# Mutating a nanobody against an archaeal JAB domain protein

The target is a JAB domain-containing protein from Archaea.

Target sequence: MYIRKEALELILGASREIYPNEFGGMLRGTDDVIEEVLLIPGSIFGDRFASTRFDMVPIDHSIIGSVHSHPSNSFEPSGADLRYFKRLGKIHLIVRKPYGSIVDIAAYDRGGKRISLEPKNR

Starting nanobody, numbered sequentially along the chain: EVQLVESGGGLVQPGGSLRLSCVGSGRGYNNYYIGWYRQAPGQEPEFLARISPVGKANYADSVKGRFTISRDLAKSTVYLQMDYLKPEDTAVYYCNARRYGSSSGAWGQGTQVTVSS

A model of the two together, with the target as the first chain:
């Protein structure tokens, strides 16, 4: 799975800026490229991100998955994360402290299995 | 490319209020920081306020408590509510859009605000 630089920088920057709260959004792209992040209005800024994030975003054909940050140094999915991974799309990202580079991002499939994530050069 | 258009400037008496709008367009606009700056004749540009894609606002000390920045992602618009205006607030007001990790970005053409009796 590839991610465009602009989407990567947004994920890292937004996660750092909103800490200690959780950042969250939807992923737009193709089967093999994450092209942009769509932010979830109104629910992103709470410590209970997982409970409302998917109900607020209109679904369209280009939505391929989700992203959220952990306020910890772990990107392991919680039980709640695994339930959300089944609801929308085929790719899900979790980003951990220190939100410094792509090494702080883990990608998962719908079933919660780790998959590769690489930057896409333009 | 992101493109920006400011509006809402005009003439107002001291103590009055104005609401400026910055309407954006272009791919990925909702993922940009949007900021407001002003420049009076013979002065350097001054940062006023900025709002992130996640809605976090930051203010210059000079306007904190009087100016409020807000964002409507559905309308691709950022607002600057300016209250308790003073003659020293007279300037051309610009909005600016930039991505995370970038120090430069797109600018609007500006809107004139004049505070005078």
């Amino acid at each position: 799975m590839y991610i465009r630089k602009e989407a990567l920088e947004l994920i890292l920057g937004a996660s750092r800026e909103i800490y200690p709260n959780e950042f969250g959004g939807m992923l737009r792209g193709t089967d093999d490229v994450i092209e942009e992040v769509l932010l979830i209005p109104g629910s992103i800024f709470g410590d209970r991100f997982a409970s409302t994030r998917f109900d607020m975003v209109p679904i369209d054909h280009s939505i391929i998955g989700s992203v959220h940050s952990h306020p910890s140094n772990s990107f392991e999915p919680s039980g709640a994360d695994l339930r959300y991974f089944k609801r929308l799309g085929k790719i899900h990202l979790i980003v951990r402290k220190p939100y410094g580079s792509i090494v702080d991002i883990a990608a998962y499939d719908r079933g919660g299995k780790r998959i590769s994530l690489e930057p896409k050069n333009r | 490319e992101v493109q920006l258009v400011e509006s809402g400037g005009g003439l107002v008496q001291p103590g009055g209020s104005l609401r400026l709008s910055c309407v954006g367009s272009g791919r990925g606009y909702n993922n940009y920081y949007i900021g407001w700056y002003r420049q009076a004749p013979g002065q350097e540009p001054e940062f006023l306020a900025r709002i992130s894609p996640v809605g976090k606002a930051n203010y210059a000390d000079s306007v904190k408590g009087r100016f409020t920045i807000s964002r409507d992602l559905a309308k691709s618009t950022v607002y600057l509510q300016m209250d308790y205006l003073k003659p020293e607030d007279t300037a051309v007001y610009y909005c600016n859009a930039r991505r995370y990790g970038s120090s430069s970005g797109a600018w609007g053409q500006g809107t004139q605000v004049t505070v005078s009796s």

All structures and binding outcomes here are computed predictions, not measurements.

## 1. What does Y100S do in CDR3?

Y100S ranks worse than the starting design, our first reference. Nanobody Tyr100 lies against Glu9, Leu10, Gly13 and Ala14 of a target helix and hydrogen-bonds to its Glu17. Serine probably cannot cover that surface, and the variant has no reliable docking position.

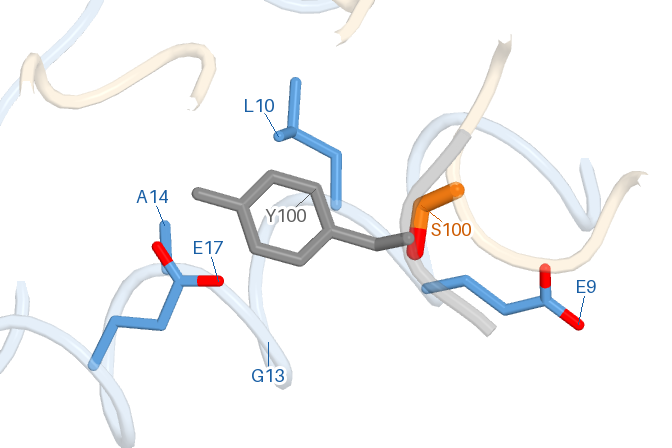
Y100S near target Glu9, Leu10, Gly13, Ala14 and Glu17, with the old side chain gray, the new one orange and target residues blue. The close-ups each come from a single predicted structure, whose polar contacts are dashed; the description keeps to bonds found in a majority of the models.

## 2. How does valine compare at this position?

With Y100V, predicted affinity is lower and the binding mode is uncertain. Valine is hydrophobic, but lacks tyrosine's broad ring and the hydroxyl that can reach target Glu17.

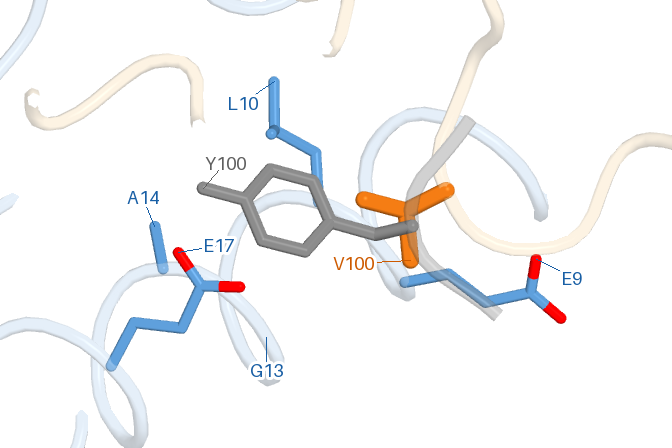
Y100V beside target Leu10, Gly13, Ala14 and Glu17.

## 3. What happens when Gly28 in CDR1 becomes asparagine?

G28N improves predicted binding and becomes the reference. Glycine only grazes target Glu36, on a strand, whereas asparagine rests against it and forms a hydrogen bond. Elsewhere, nanobody Val54 gains contact with target Ile18, and framework Leu73 with target Pro41, so a closer overall fit may contribute.

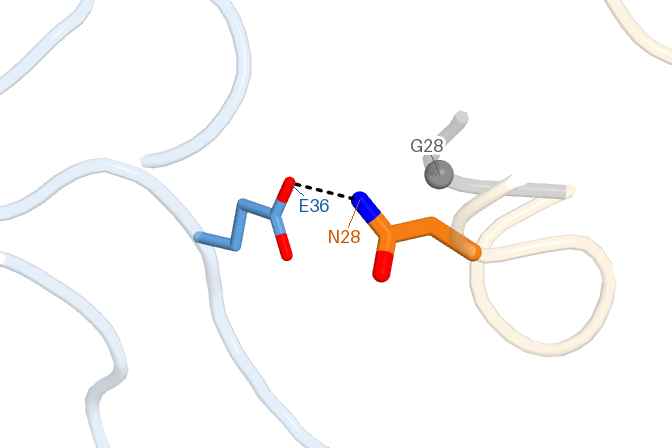
G28N next to target Glu36.

## 4. What about leucines in CDR2 and CDR3?

P53L with Y100L ranks far worse, and the complex cannot be modelled with confidence. Nanobody Pro53 only brushes target Leu39, though its rigidity may shape CDR2. Leucine at 100 cannot hydrogen-bond to target Glu17. Either mutation could be responsible.

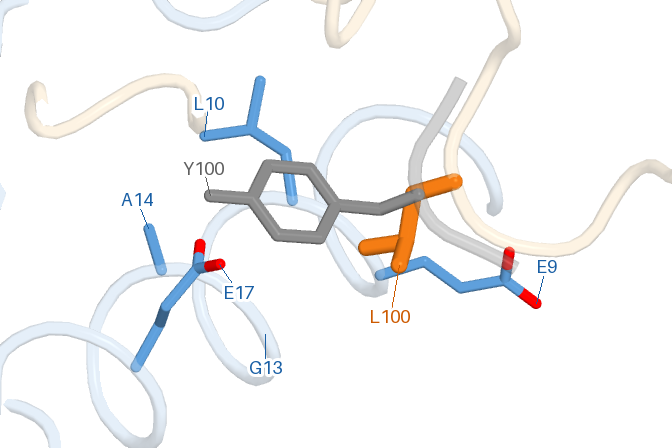
Y100L overlaid on the reference pose, near target Leu10, Gly13, Ala14 and Glu17.

## 5. Does an acid at position 105 matter?

G105E is superior by the score and is carried forward. Neither glycine nor glutamate at this CDR3 position touches the target consistently, so the contacts do not explain the gain.

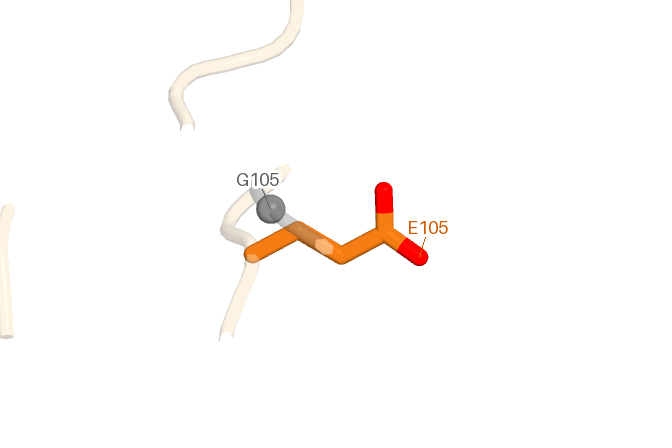
G105E, with no target residue close enough to show.

## 6. How does phenylalanine fare at CDR1 position 27?

Predicted affinity is much lower with R27F, which finds no dependable placement. Nanobody Arg27 forms a salt bridge with target Glu36, despite sitting near the like-charged target Arg28. A neutral ring removes both interactions, and the attraction appears to matter more.

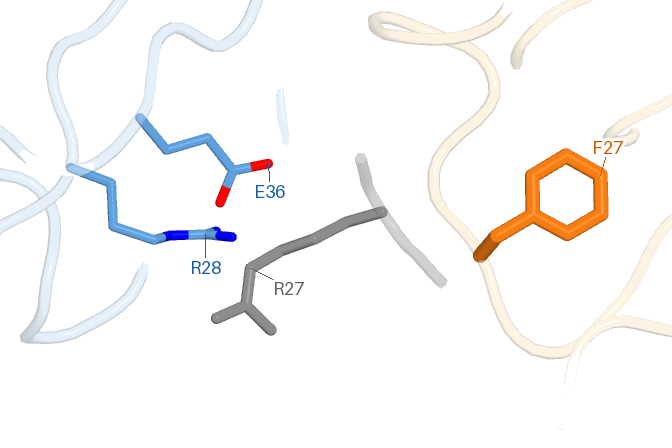
R27F near target Arg28 and Glu36.

## 7. What is the effect of removing Tyr29's hydroxyl?

Y29F leaves predicted binding essentially unchanged and is not kept. Neither ring at this CDR1 position makes lasting contact with the target.

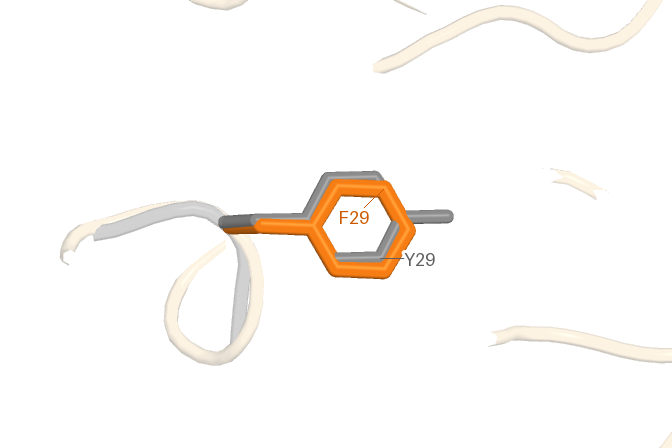
Y29F, with no target residue nearby to draw.

## 8. What does a lysine at CDR2 position 58 do?

N58K ranks about level with the reference, which stays. The target has several acids at the site, but neither asparagine nor lysine here steadily engages any target residue.

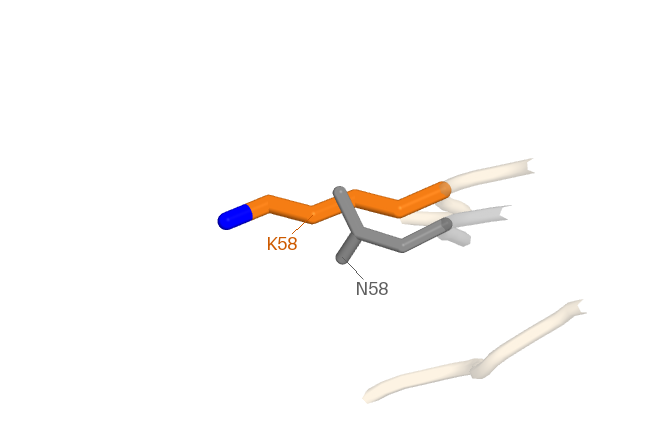
N58K, without any target residue in close range.

## 9. How does methionine compare with Arg99 in CDR3?

R99M is inferior by the score. Both side chains lie against target Glu6, so the contact survives. Arginine's positive charge may suit this acidic end of the helix, although no salt bridge is modelled.

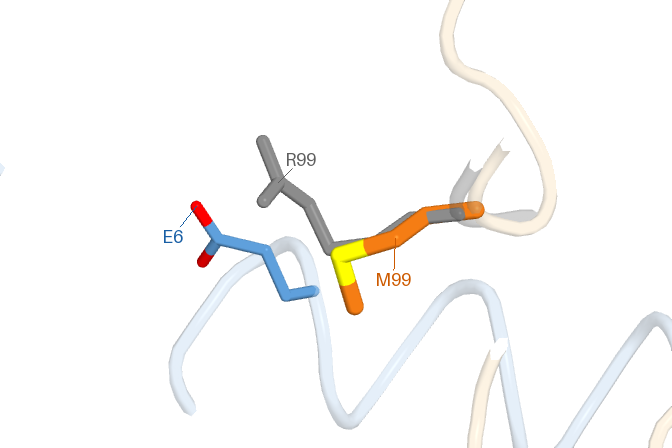
R99M beside target Glu6.

## 10. What if Asn31 and Arg99 change together?

N31D with R99H greatly reduces predicted binding, leaving the docking uncertain. In CDR1, Asn31 touches target Leu10 and hydrogen-bonds to the backbone of Val37. Aspartate has no side-chain donor and brings negative charge to an acidic region. Histidine is shorter than arginine and mostly neutral, so it may suit target Glu6 less. Their effects cannot be separated.

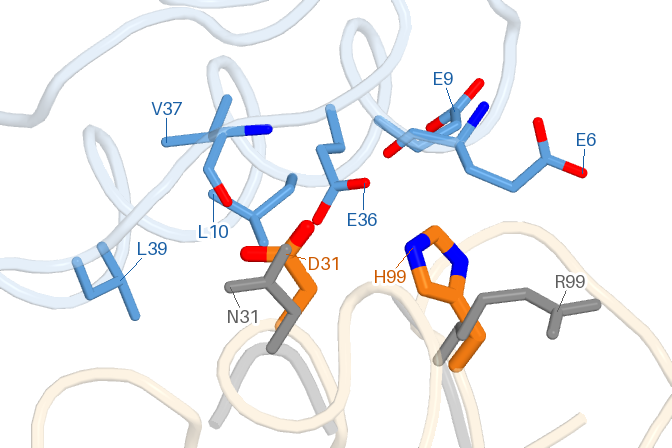
N31D and R99H overlaid on the reference pose, near target Glu6, Leu10, Glu36 and Val37.

## 11. How does Y100V behave on the current reference?

Alongside G28N and G105E, Y100V ranks far worse, with no trustworthy pose. Tyr100 here spans the target helix from Glu9 to Glu17, both touching and hydrogen-bonding the latter. As in round 2, valine seems too small.

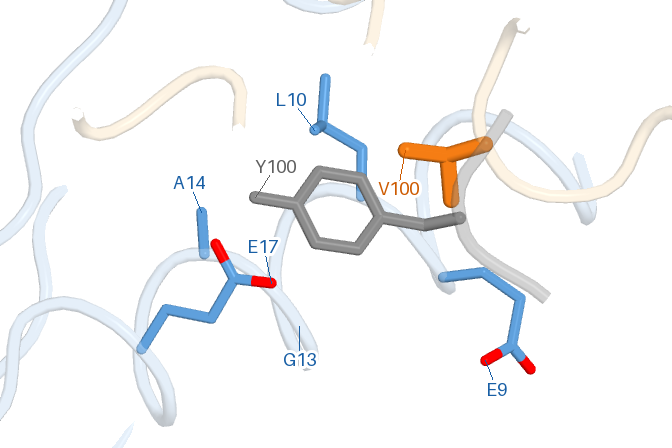
Y100V by target Glu9, Leu10, Gly13, Ala14 and Glu17.

## 12. Does an extra methyl at CDR3 position 103 make a difference?

Predicted affinity stays about the same with S103T, and the mutation is dropped. Serine and threonine both lack a persistent target contact.

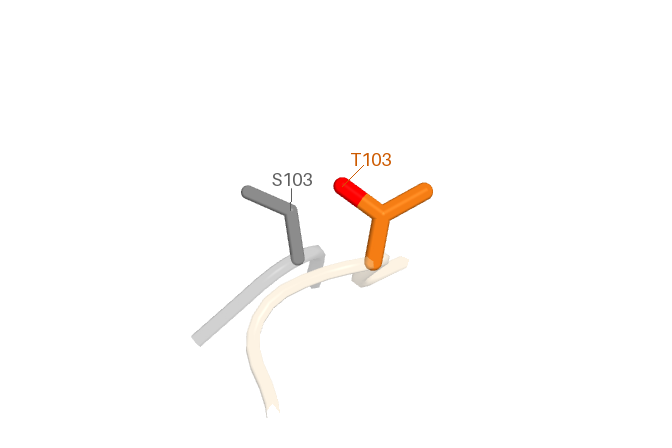
S103T, with no target residue near enough to include.

## 13. What do larger side chains at 28 and 54 do?

N28Y with V54L is far inferior by the score and yields no convincing complex. In the reference model, nanobody Asn28 lies against target Glu36, and Val54 in CDR2 against target Ala14 and Phe23. Added bulk could crowd either spot, but neither mutation is tested alone.

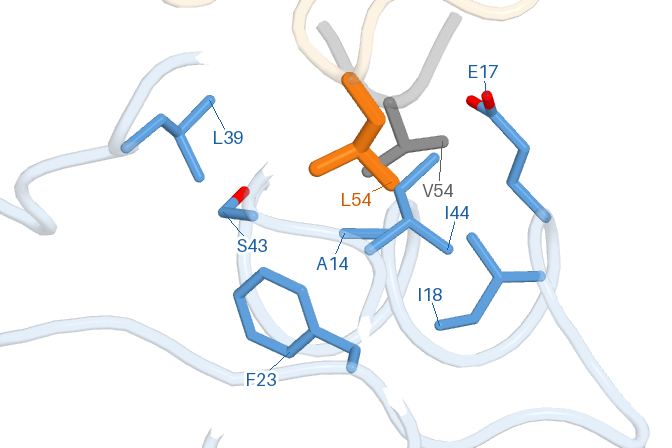
V54L among target Ala14, Glu17, Ile18, Phe23, Leu39 and Ile44.

## 14. What happens when two CDR1 tyrosines become phenylalanines?

Y29F with Y33F gives higher predicted affinity, and both enter the reference. Position 29 still has no steady contact. Tyr33 touches and hydrogen-bonds target Glu17, whereas Phe33 only skims it. Nanobody Arg27 also loses its salt bridge to target Glu36, and Tyr100 keeps its hydrogen bond to Glu17 but no longer lies against it.

Since Y29F alone is neutral in round 7, Y33F is the likelier cause, alone or in combination. The lost contacts do not account for the improvement.

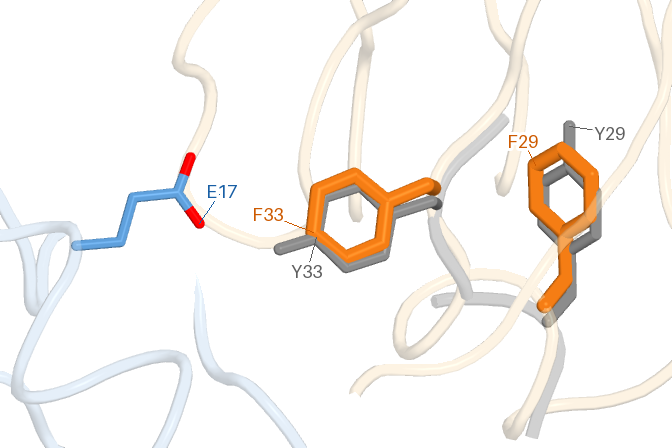
Y33F and Y29F, shown with target Glu17.

## 15. What about reversing the charge at 27 and trimming Tyr100?

R27E with Y100F ranks far worse and cannot be docked reliably. Nanobody Arg27 now touches target Arg28 and forms a salt bridge with Asp60, which glutamate would be expected to repel. Phenylalanine keeps the ring at 100 but cannot hydrogen-bond to target Glu17. The pair does not reveal how much that hydroxyl matters alone.

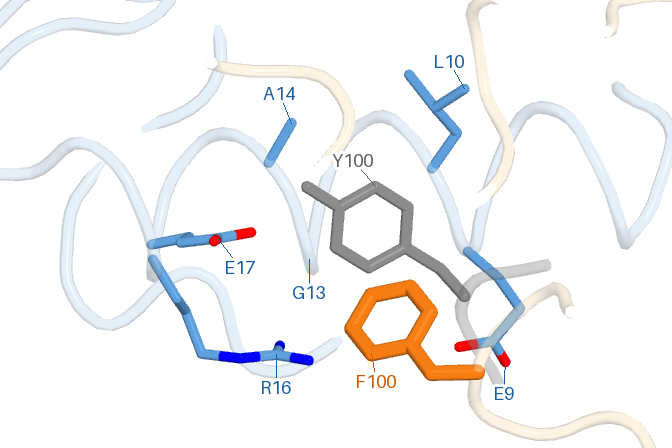
Y100F overlaid on the reference pose, near target Glu9, Leu10, Gly13, Ala14 and Glu17.

## 16. How does lysine fare at position 31?

Predicted binding drops sharply with N31K, and its placement is unresolved. Asn31 fits against target Leu10 while bonding to the Val37 backbone. A long, charged lysine probably cannot match that geometry; this spot seems to prefer a compact, neutral amide.

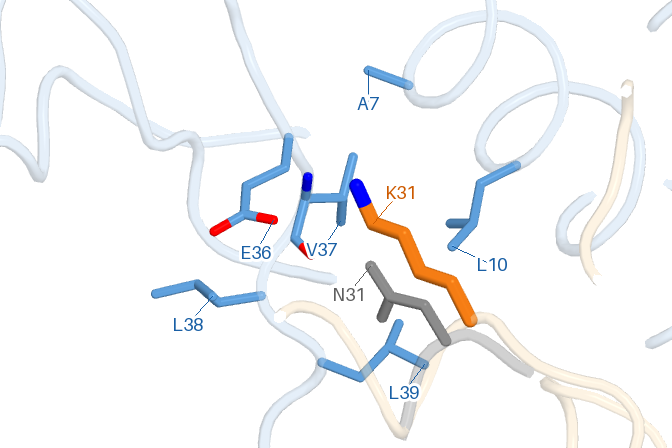
N31K overlaid on the reference pose, near target Leu10, Glu36, Val37 and Leu39.

## 17. What follows from changing Arg99 and Tyr100 together?

R99V with Y100Q has much lower predicted affinity and no credible pose. Valine removes the long, positive side chain beside target Glu6. Glutamine can hydrogen-bond but offers no ring to cover target Leu10, Gly13 and Ala14. Both losses are plausible contributors.

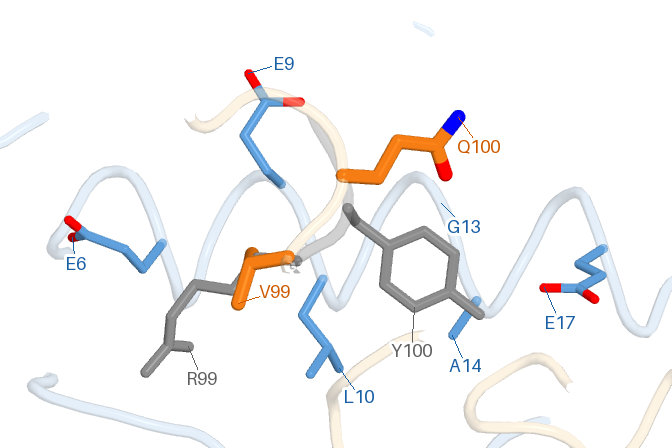
Y100Q and R99V overlaid on the reference pose, along target Glu6, Glu9, Leu10, Gly13, Ala14 and Glu17.

## Which design ranks highest?

The round 14 design, carrying G28N, Y29F, Y33F and G105E, ranks far better than the start. Its interface is predicted with moderate confidence.

Final sequence: EVQLVESGGGLVQPGGSLRLSCVGSGRNFNNYFIGWYRQAPGQEPEFLARISPVGKANYADSVKGRFTISRDLAKSTVYLQMDYLKPEDTAVYYCNARRYGSSSEAWGQGTQVTVSS

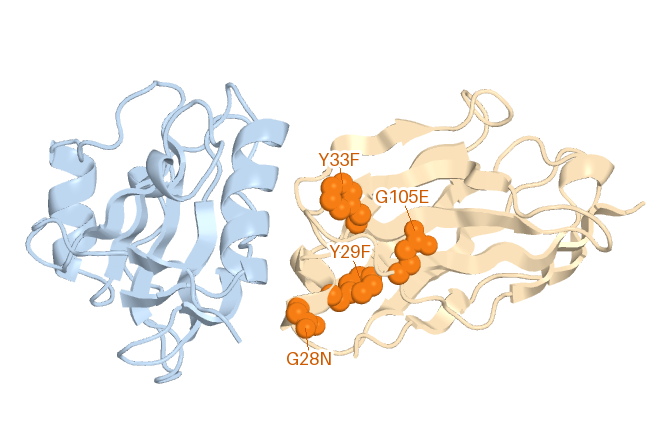
The final complex, with the target pale blue, the nanobody pale orange and side chains that differ from the start as orange spheres.

## What does this target want from a binder?

The predictions favor tyrosine at nanobody position 100, with its ring over the target helix around Gly13 and its hydroxyl available to Glu17. They also favor arginine at 27, paired with target Glu36 or Asp60, arginine at 99 beside target Glu6, and a compact amide at 31 for the target's Val37 backbone.

In the final model, nanobody Ser52 hydrogen-bonds target Glu17, and Lys56 lies against it. Nanobody Val54 meets target Ala14, Glu17 and Ile44, while Leu73 covers target Leu39 and Pro41. None of these four is tested alone.

The preferred designs have asparagine at 28 and, for reasons the contacts leave open, glutamate at 105 and phenylalanine at 33, tried only with Phe29. The single mutations at 29, 58 and 103 make little difference. The predictions argue against shrinking Tyr100, removing either arginine's charge, putting a charge at 31, or enlarging 28 and 54 together.